Side-chain replacements in a minibinder against allophanate hydrolase 2 subunit 2

The target is allophanate hydrolase 2 subunit 2 from Flavobacteriaceae, or possibly one domain of it.

Target sequence: MEVYVGPEFENLTDAQQKKLLSIRFTISNNNSRMGYQLNENFQNNLEAIITGPVIPGTVQLTPSGKLIVLMRDCQTTGGYPRVLQLSETAINSLSQKYTGQAISFKLSK

Starting binder sequence: QRRRLSDEEIFRRYAEGSELGRELLREAPEVSREEFIEFVRQFLEMVDRGGLHNMSTKQFRKDFAWIFRIYVKFRESQ

Predicted starting complex, target first:
Amino acid sequence: MEVYVGPEFENLTDAQQKKLLSIRFTISNNNSRMGYQLNENFQNNLEAIITGPVIPGTVQLTPSGKLIVLMRDCQTTGGYPRVLQLSETAINSLSQKYTGQAISFKLSK
Amino acid sequence: QRRRLSDEEIFRRYAEGSELGRELLREAPEVSREEFIEFVRQFLEMVDRGGLHNMSTKQFRKDFAWIFRIYVKFRESQ
């Protein structure tokens, strides 16, 4: 999945940033046009943010370690760190995937 | 704020009268005046519908710039 950095990506440690871009994640049963939750827990040191805007393709990382990829019908605001942003092509690709399929994040050039 | 801003007021406030707006437009010279005004209208509508009235100026600038740069990237990927 081609991604851009989100506003809170810089708040991850260098090791966490590398790990986020190398792990093979799997799509959970919690997937819809609102969002795709990933199965793998991602430990981090992030704090909740003051509620801010989100758009389709925003990757949220909760302080508890849950990864959620927002999709076309998602909410317009959220209080979780926004660590990555899927490209438009990656949003379309993810929408065609189903539970248990693997994905990984690759920074756009 | 209940009064809808005109295109001229939006451009003056967010492009000409804003250091951030001038910076963003320099980064993306392909974005027309009309495209920028439409982006600002959509962003302000998101802020209003999302109840984001508690955003500090610093948070507003950070999120505005981030979403604008994503908008430009999506435009380029078309």

All structures, and all effects on binding, are computed rather than measured.

1. The first candidate combines Trp66→Ala and Ile70→Phe in the binder's fourth helix. Trp66 rests against target Pro7 and Arg82, and Ile70 against target Tyr4, Ile55 and Gln85. Following these replacements, predicted binding is greatly reduced. No reliable bound arrangement emerges. Losing the indole may leave a cavity, or phenylalanine may crowd its neighbors.

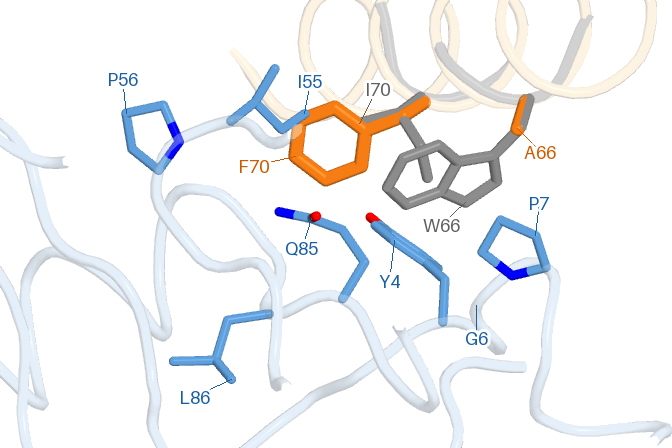
Trp66→Ala and Ile70→Phe overlaid on the earlier pose, with old side chains gray, new ones orange, and target residues including Tyr4, Pro7 and Ile55 blue. Only one of the repeated predictions is pictured each time, with dashes for its possible hydrogen bonds; only those that persist from model to model count as bonds in the text.

2. Met55→Tyr changes a loop residue that grazes target Pro53, while Ile70→Pro changes the helix residue facing target Tyr4, Ile55 and Gln85. Predicted affinity declines steeply from the best design so far. The binder cannot be placed confidently, plausibly because proline disrupts the helix, though tyrosine may contribute.

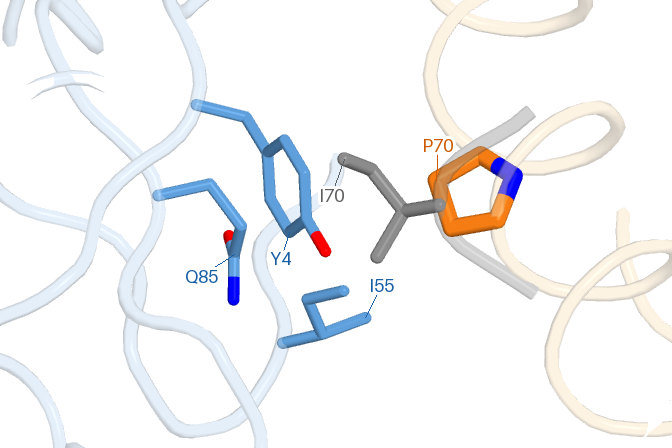
Ile70→Pro beside target Tyr4, Ile55 and Gln85.

3. Lys73→Glu reverses the charge of a fourth-helix residue lying against target Tyr4. Calculations indicate that this disfavors complex formation. Glutamate still touches Tyr4, so the contacts do not explain the loss, although an acid may be unwelcome near target Glu88.

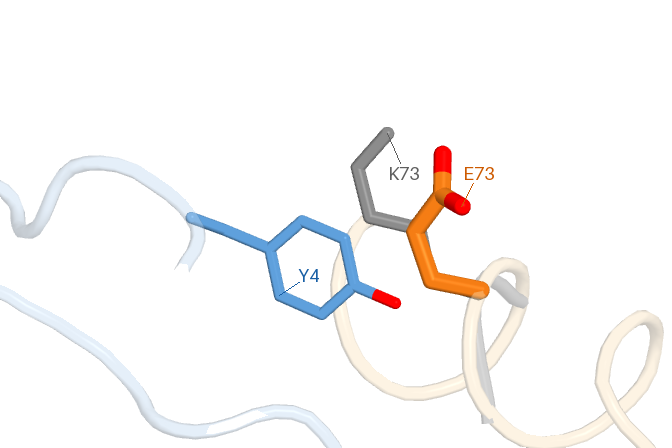
Lys73→Glu beside target Tyr4.

4. Glu30→Ser alters a loop residue with no lasting target contact, and Phe74→Tyr alters a fourth-helix ring touching target Tyr4, Ser87, Glu88 and Ile91. The pair is predicted to strengthen binding and is carried forward. Tyr74 loses Ile91 but hydrogen-bonds to target Gln85 and the Leu86 backbone, while binder Ile70 leaves target Ile55. The hydroxyl's new bonds probably explain the gain, though neither replacement is tested alone.

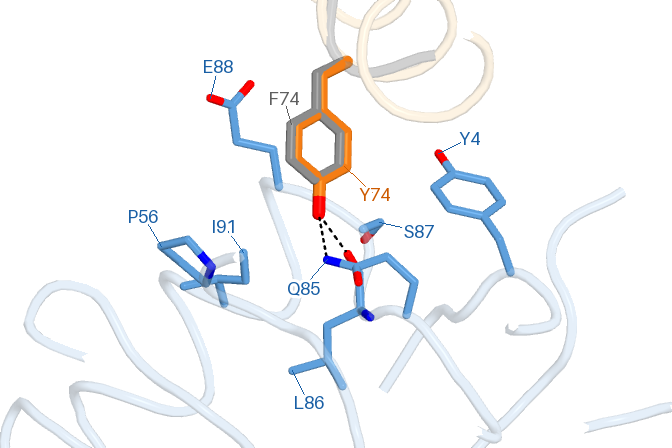
Phe74→Tyr among target Tyr4, Gln85, Leu86 and Glu88.

5. Leu52→Phe enlarges a loop residue covering target Thr51, Gly52, Pro53 and Thr77, and Lys73→Tyr replaces the lysine on target Tyr4. Applied to the best design so far, the pair disfavors modelled binding. Tyr73 keeps its contact, but Phe52 loses Thr77, and binder Ile67 shifts from target Pro53 to Ile55. The loop may lack room for a ring.

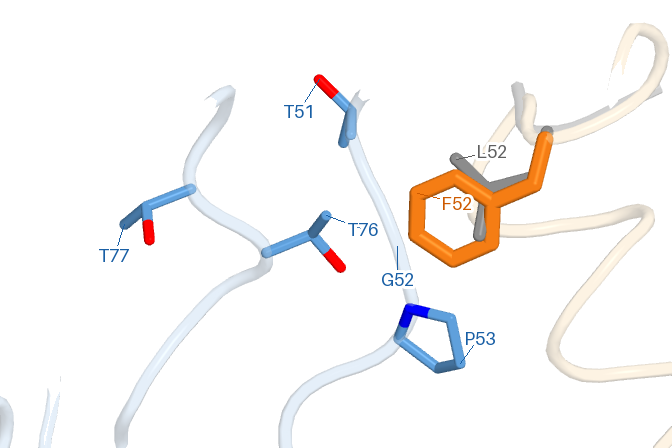
Leu52→Phe near target Thr51, Gly52, Pro53 and Thr77.

6. Val47→Ile enlarges a third-helix residue without persistent target contact, and Ile67→Leu reshapes a fourth-helix residue on target Pro53. Following these replacements, predicted binding is enhanced, and both are kept. Leu67 reaches target Pro53 and Ile55, binder Trp66 adds target Gly6, and Ile47 gains no stable contact. Leucine's branching may suit this hydrophobic patch, while isoleucine may improve the binder's internal packing.

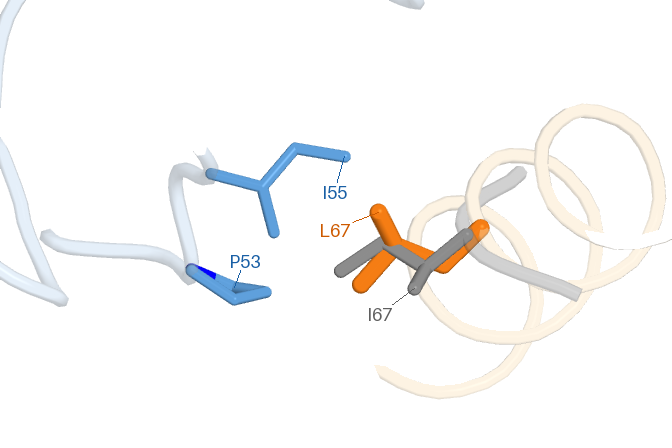
Ile67→Leu beside target Pro53 and Ile55.

7. Leu52→Ala trims the loop side chain spanning target Thr51, Gly52, Pro53 and Thr77. Computed affinity improves over the best design so far, and alanine is kept. It touches only Thr51 and Thr77, but binder Phe43 now meets target Pro53, and binder Met46 reaches target Ile55 and forms a backbone hydrogen bond to target Thr76. A smaller residue seems to let the third helix settle closer.

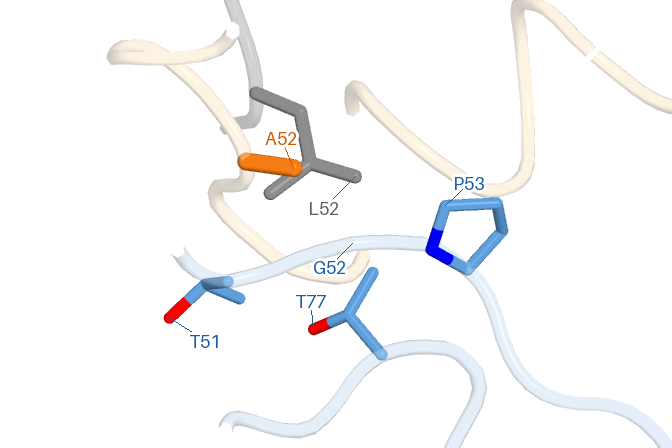
Leu52→Ala with target Thr51, Gly52, Pro53 and Thr77.

8. This candidate pairs Gly50→Ala with Tyr74→Lys. The backbone of Gly50, in the third helix, hydrogen-bonds to target Thr77, while Tyr74 bonds to target Gln85 and Leu86. Calculations indicate that the pair strongly disfavors complex formation. Lys74 forms a salt bridge with target Glu88, but those hydrogen bonds vanish and Ala50 only brushes target Thr51. One ion pair apparently cannot offset losses at both sites.

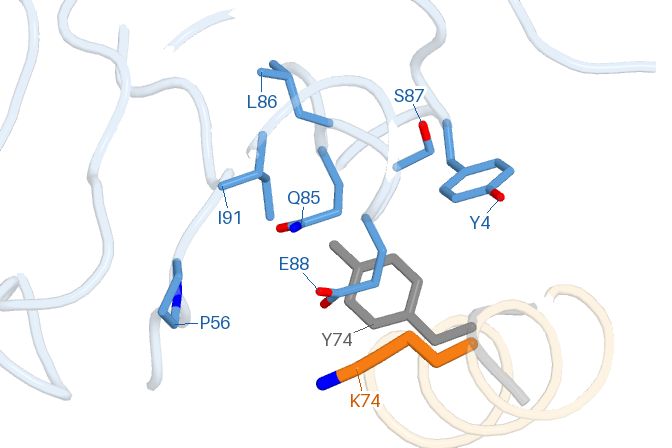
Tyr74→Lys among target Tyr4, Gln85, Leu86 and Glu88.

9. Lys73→Tyr and Tyr74→Lys swap two neighbors that both touch target Tyr4. The swap is predicted to weaken binding. Tyr73 contacts Tyr4 and Lys74 pairs with target Glu88, but the bonds to target Gln85 and Leu86 disappear. A tyrosine one step around the helix presumably cannot reach those partners.

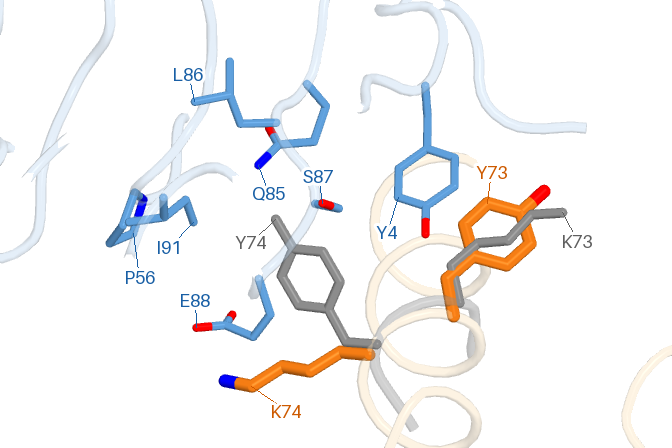
Lys73→Tyr and Tyr74→Lys near target Tyr4, Gln85 and Glu88.

10. Met55→Pro replaces a loop methionine that now rests on target Pro53. Applied to the best design so far, it disfavors predicted binding. Pro55 makes no lasting contact, and binder Phe43 also leaves Pro53. Proline probably lacks the reach and may bend the loop.

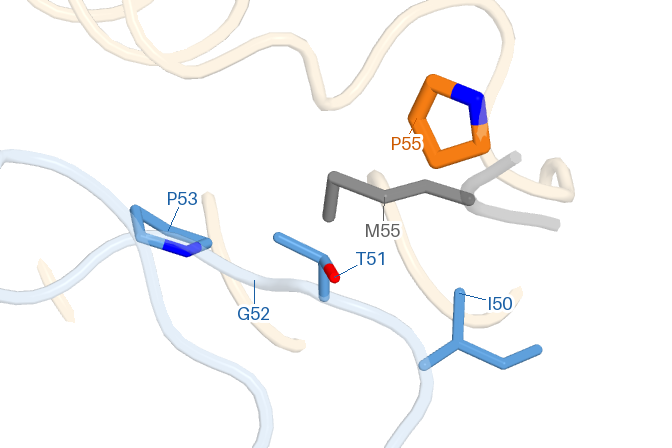
Met55→Pro near target Ile50, Thr51, Gly52 and Pro53.

11. Ala52→Ser changes the loop contact with target Thr51 and Thr77, and Tyr74→Trp enlarges the ring against target Tyr4, Ser87 and Glu88. Following these replacements, computed binding is sharply reduced. Ser52 hydrogen-bonds to the Thr51 backbone, while Trp74 retains only Glu88 and neither of tyrosine's hydrogen bonds. The indole may fit poorly, and serine may displace the loop.

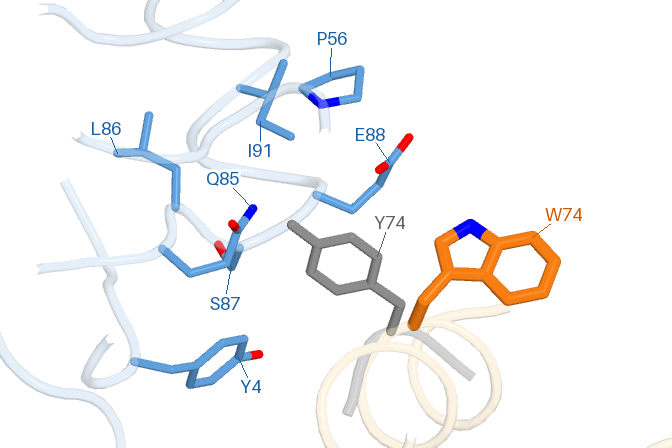
Tyr74→Trp among target Tyr4, Gln85, Ser87 and Glu88.

12. Gln59→Val replaces a fourth-helix residue that lies against target Ile50 and hydrogen-bonds to its backbone. Predicted affinity declines from the best design so far. Both interactions go, and binder Ala52 and Met55 lose contacts too. The likely cause is that valine is shorter and its side chain cannot hydrogen-bond.

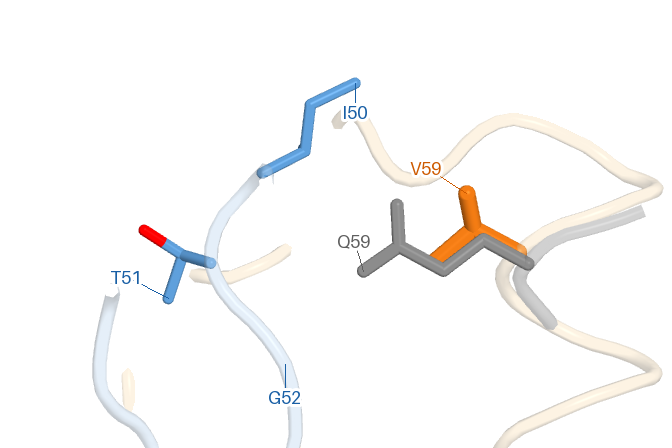
Gln59→Val beside target Ile50, Thr51 and Gly52.

13. Lys73→Leu removes the charge from the residue against target Tyr4. Calculations indicate that this is roughly neutral toward complex formation, and lysine stays. Leucine maintains the contact, suggesting that lysine's hydrocarbon stem matters more than its positive charge, even though glutamate is disfavored.

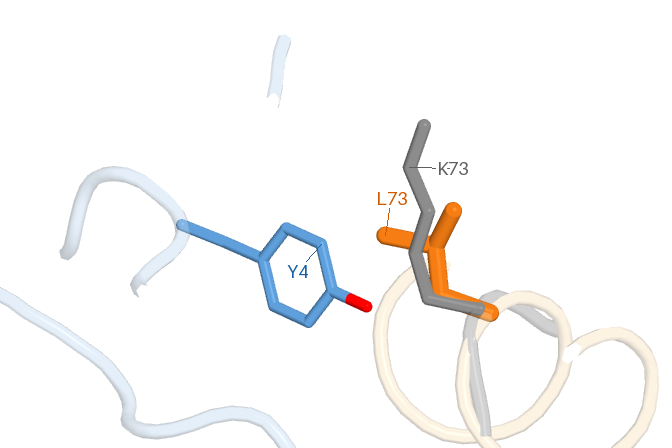
Lys73→Leu beside target Tyr4.

14. Phe43→Asn and Asp63→Gly alter third- and fourth-helix residues that both touch target Pro53. Asp63 also forms a salt bridge with target Arg82, while lying near the like-charged target Glu8. The pair is predicted to weaken binding greatly. Asn43 loses contact, Gly63 barely reaches Pro53 and Arg82, and binder Gly50 loses its hydrogen bond. Lost packing, lost charge pairing and a more flexible helix could all contribute.

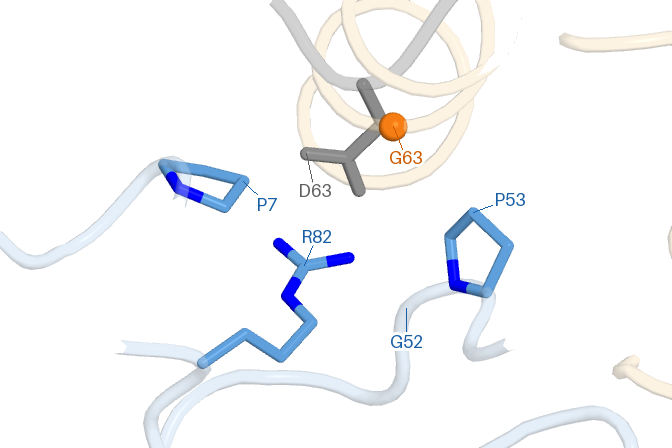
Asp63→Gly near target Pro7, Pro53 and Arg82.

15. Lys62→Arg comes with Gln78→Lys. In the fourth helix, Lys62 touches target Pro7, bonds to its backbone and pairs with target Glu8, whereas the terminal Gln78 only grazes target Glu88. Applied to the best design so far, the pair is about neutral for predicted binding and is not kept. Lys78 finds no stable partner, and Arg62 reproduces lysine's interactions, suggesting that either long cation serves.

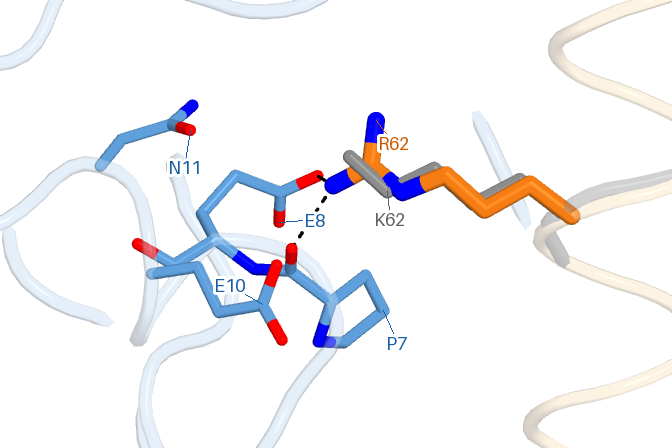
Lys62→Arg near target Pro7, Glu8, Glu10 and Asn11.

16. Ile47→Ala shrinks a third-helix residue that only skims target Pro53 and Thr77. Following this replacement, modelled binding is greatly reduced. Ala47 makes no lasting contact, binder Phe43 loses target Pro53, and binder Met46 loses target Ile55 and its bond to target Thr76. Bulk here probably holds those neighbors in place.

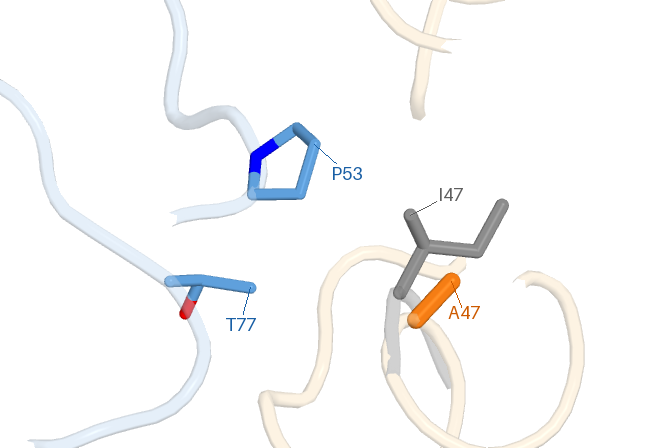
Ile47→Ala near target Pro53 and Thr77.

17. Asp63→Leu replaces the salt-bridge partner of target Arg82, and Lys73→Arg changes the residue on target Tyr4. Expected affinity falls far below that of the best design so far. No dependable complex is obtained. Leaving Arg82 beside a nonpolar side chain seems the likelier cause, but the replacements are not separated.

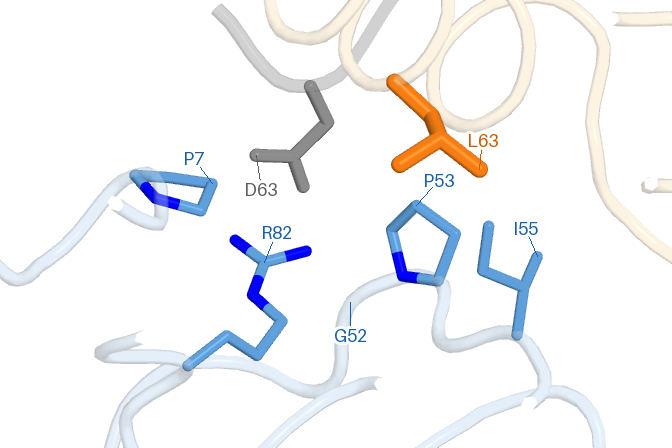
Asp63→Leu near target Pro53, Ile55 and Arg82.

18. Arg49→Asp reverses a third-helix charge in glancing contact with target Thr76. Calculations indicate that this disfavors complex formation. Asp49 has no stable contact, and the backbone bonds from binder Met46 and Gly50 to target Thr76 and Thr77 disappear. Aspartate, a poor helix former, may unsettle this turn.

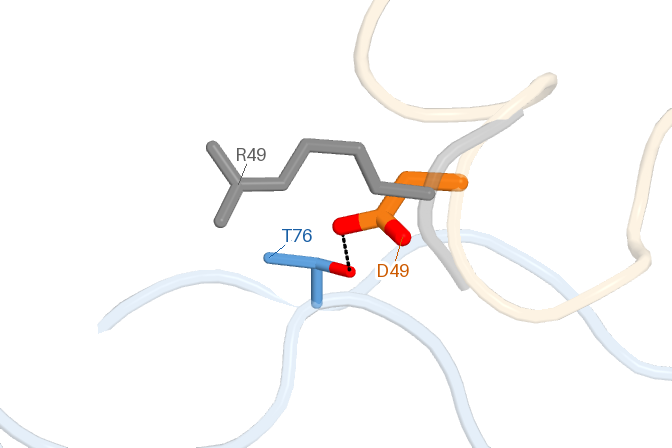
Arg49→Asp beside target Thr76.

19. Ala52→Leu and Tyr74→Phe restore two starting residues, replacing the alanine on target Thr51 and Thr77 and the tyrosine bonded to target Gln85 and Leu86. The pair is predicted to weaken binding substantially. Leu52 regains target Gly52 and Pro53, but the third helix loses both backbone bonds, and Phe74 cannot make tyrosine's bonds. This supports roles for both the small loop residue and the hydroxyl.

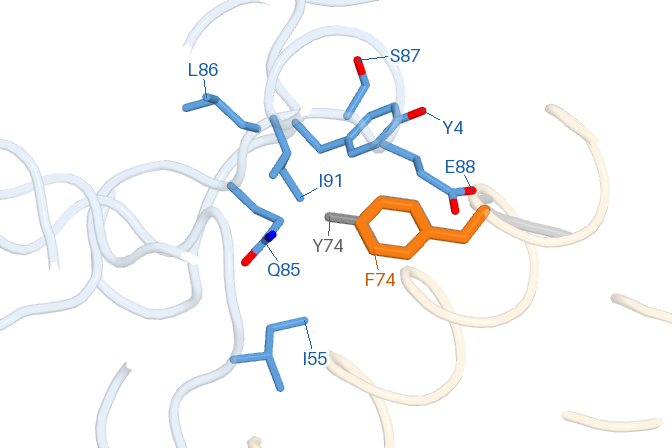
Tyr74→Phe among target Tyr4, Gln85, Leu86 and Glu88.

The best design overall is candidate 7, which carries Glu30→Ser, Val47→Ile, Leu52→Ala, Ile67→Leu and Phe74→Tyr. It is predicted to bind far better than the starting design, and its interface is modelled with confidence.

Final binder sequence: QRRRLSDEEIFRRYAEGSELGRELLREAPSVSREEFIEFVRQFLEMIDRGGAHNMSTKQFRKDFAWLFRIYVKYRESQ

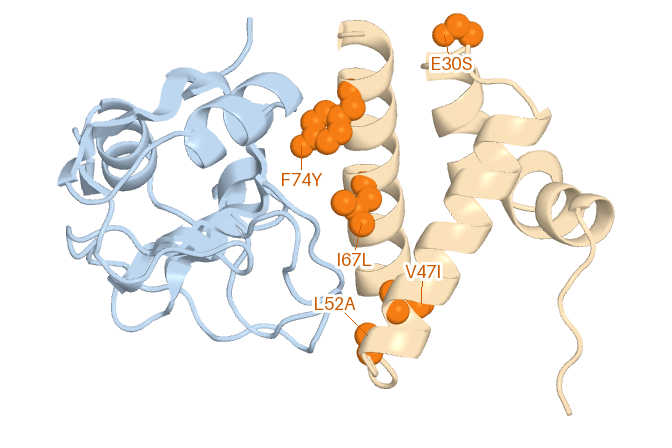
The final complex, with the target pale blue, the binder pale orange, and side chains that differ from the start as orange spheres.

Against this target, the predictions favor hydrophobic packing edged with specific polar contacts. Binder Phe43, Met46, Met55 and Leu67 cover target Pro53 and Ile55, binder Trp66 lies against target Pro7 and Arg82, and binder Ile70 meets target Tyr4. Tyrosine appears best at binder position 74, where it both packs and bonds to target Gln85 and Leu86. Binder Gln59 supplies an amide for the target Ile50 backbone, Asp63 an acid for target Arg82, and position 62 a lysine or arginine for target Glu8.

The predictions also favor residues that seem to seat the binder's third helix against target Thr76 and Thr77: a small alanine at 52, a bulky aliphatic residue at 47, and the original Arg49 and Gly50. They disfavor acids at 49 and 73, proline at 55 and valine at 59. On the less direct evidence of paired replacements, they also argue against lysine or tryptophan at 74, proline or phenylalanine at 70, and removing Phe43, Asp63 or Trp66.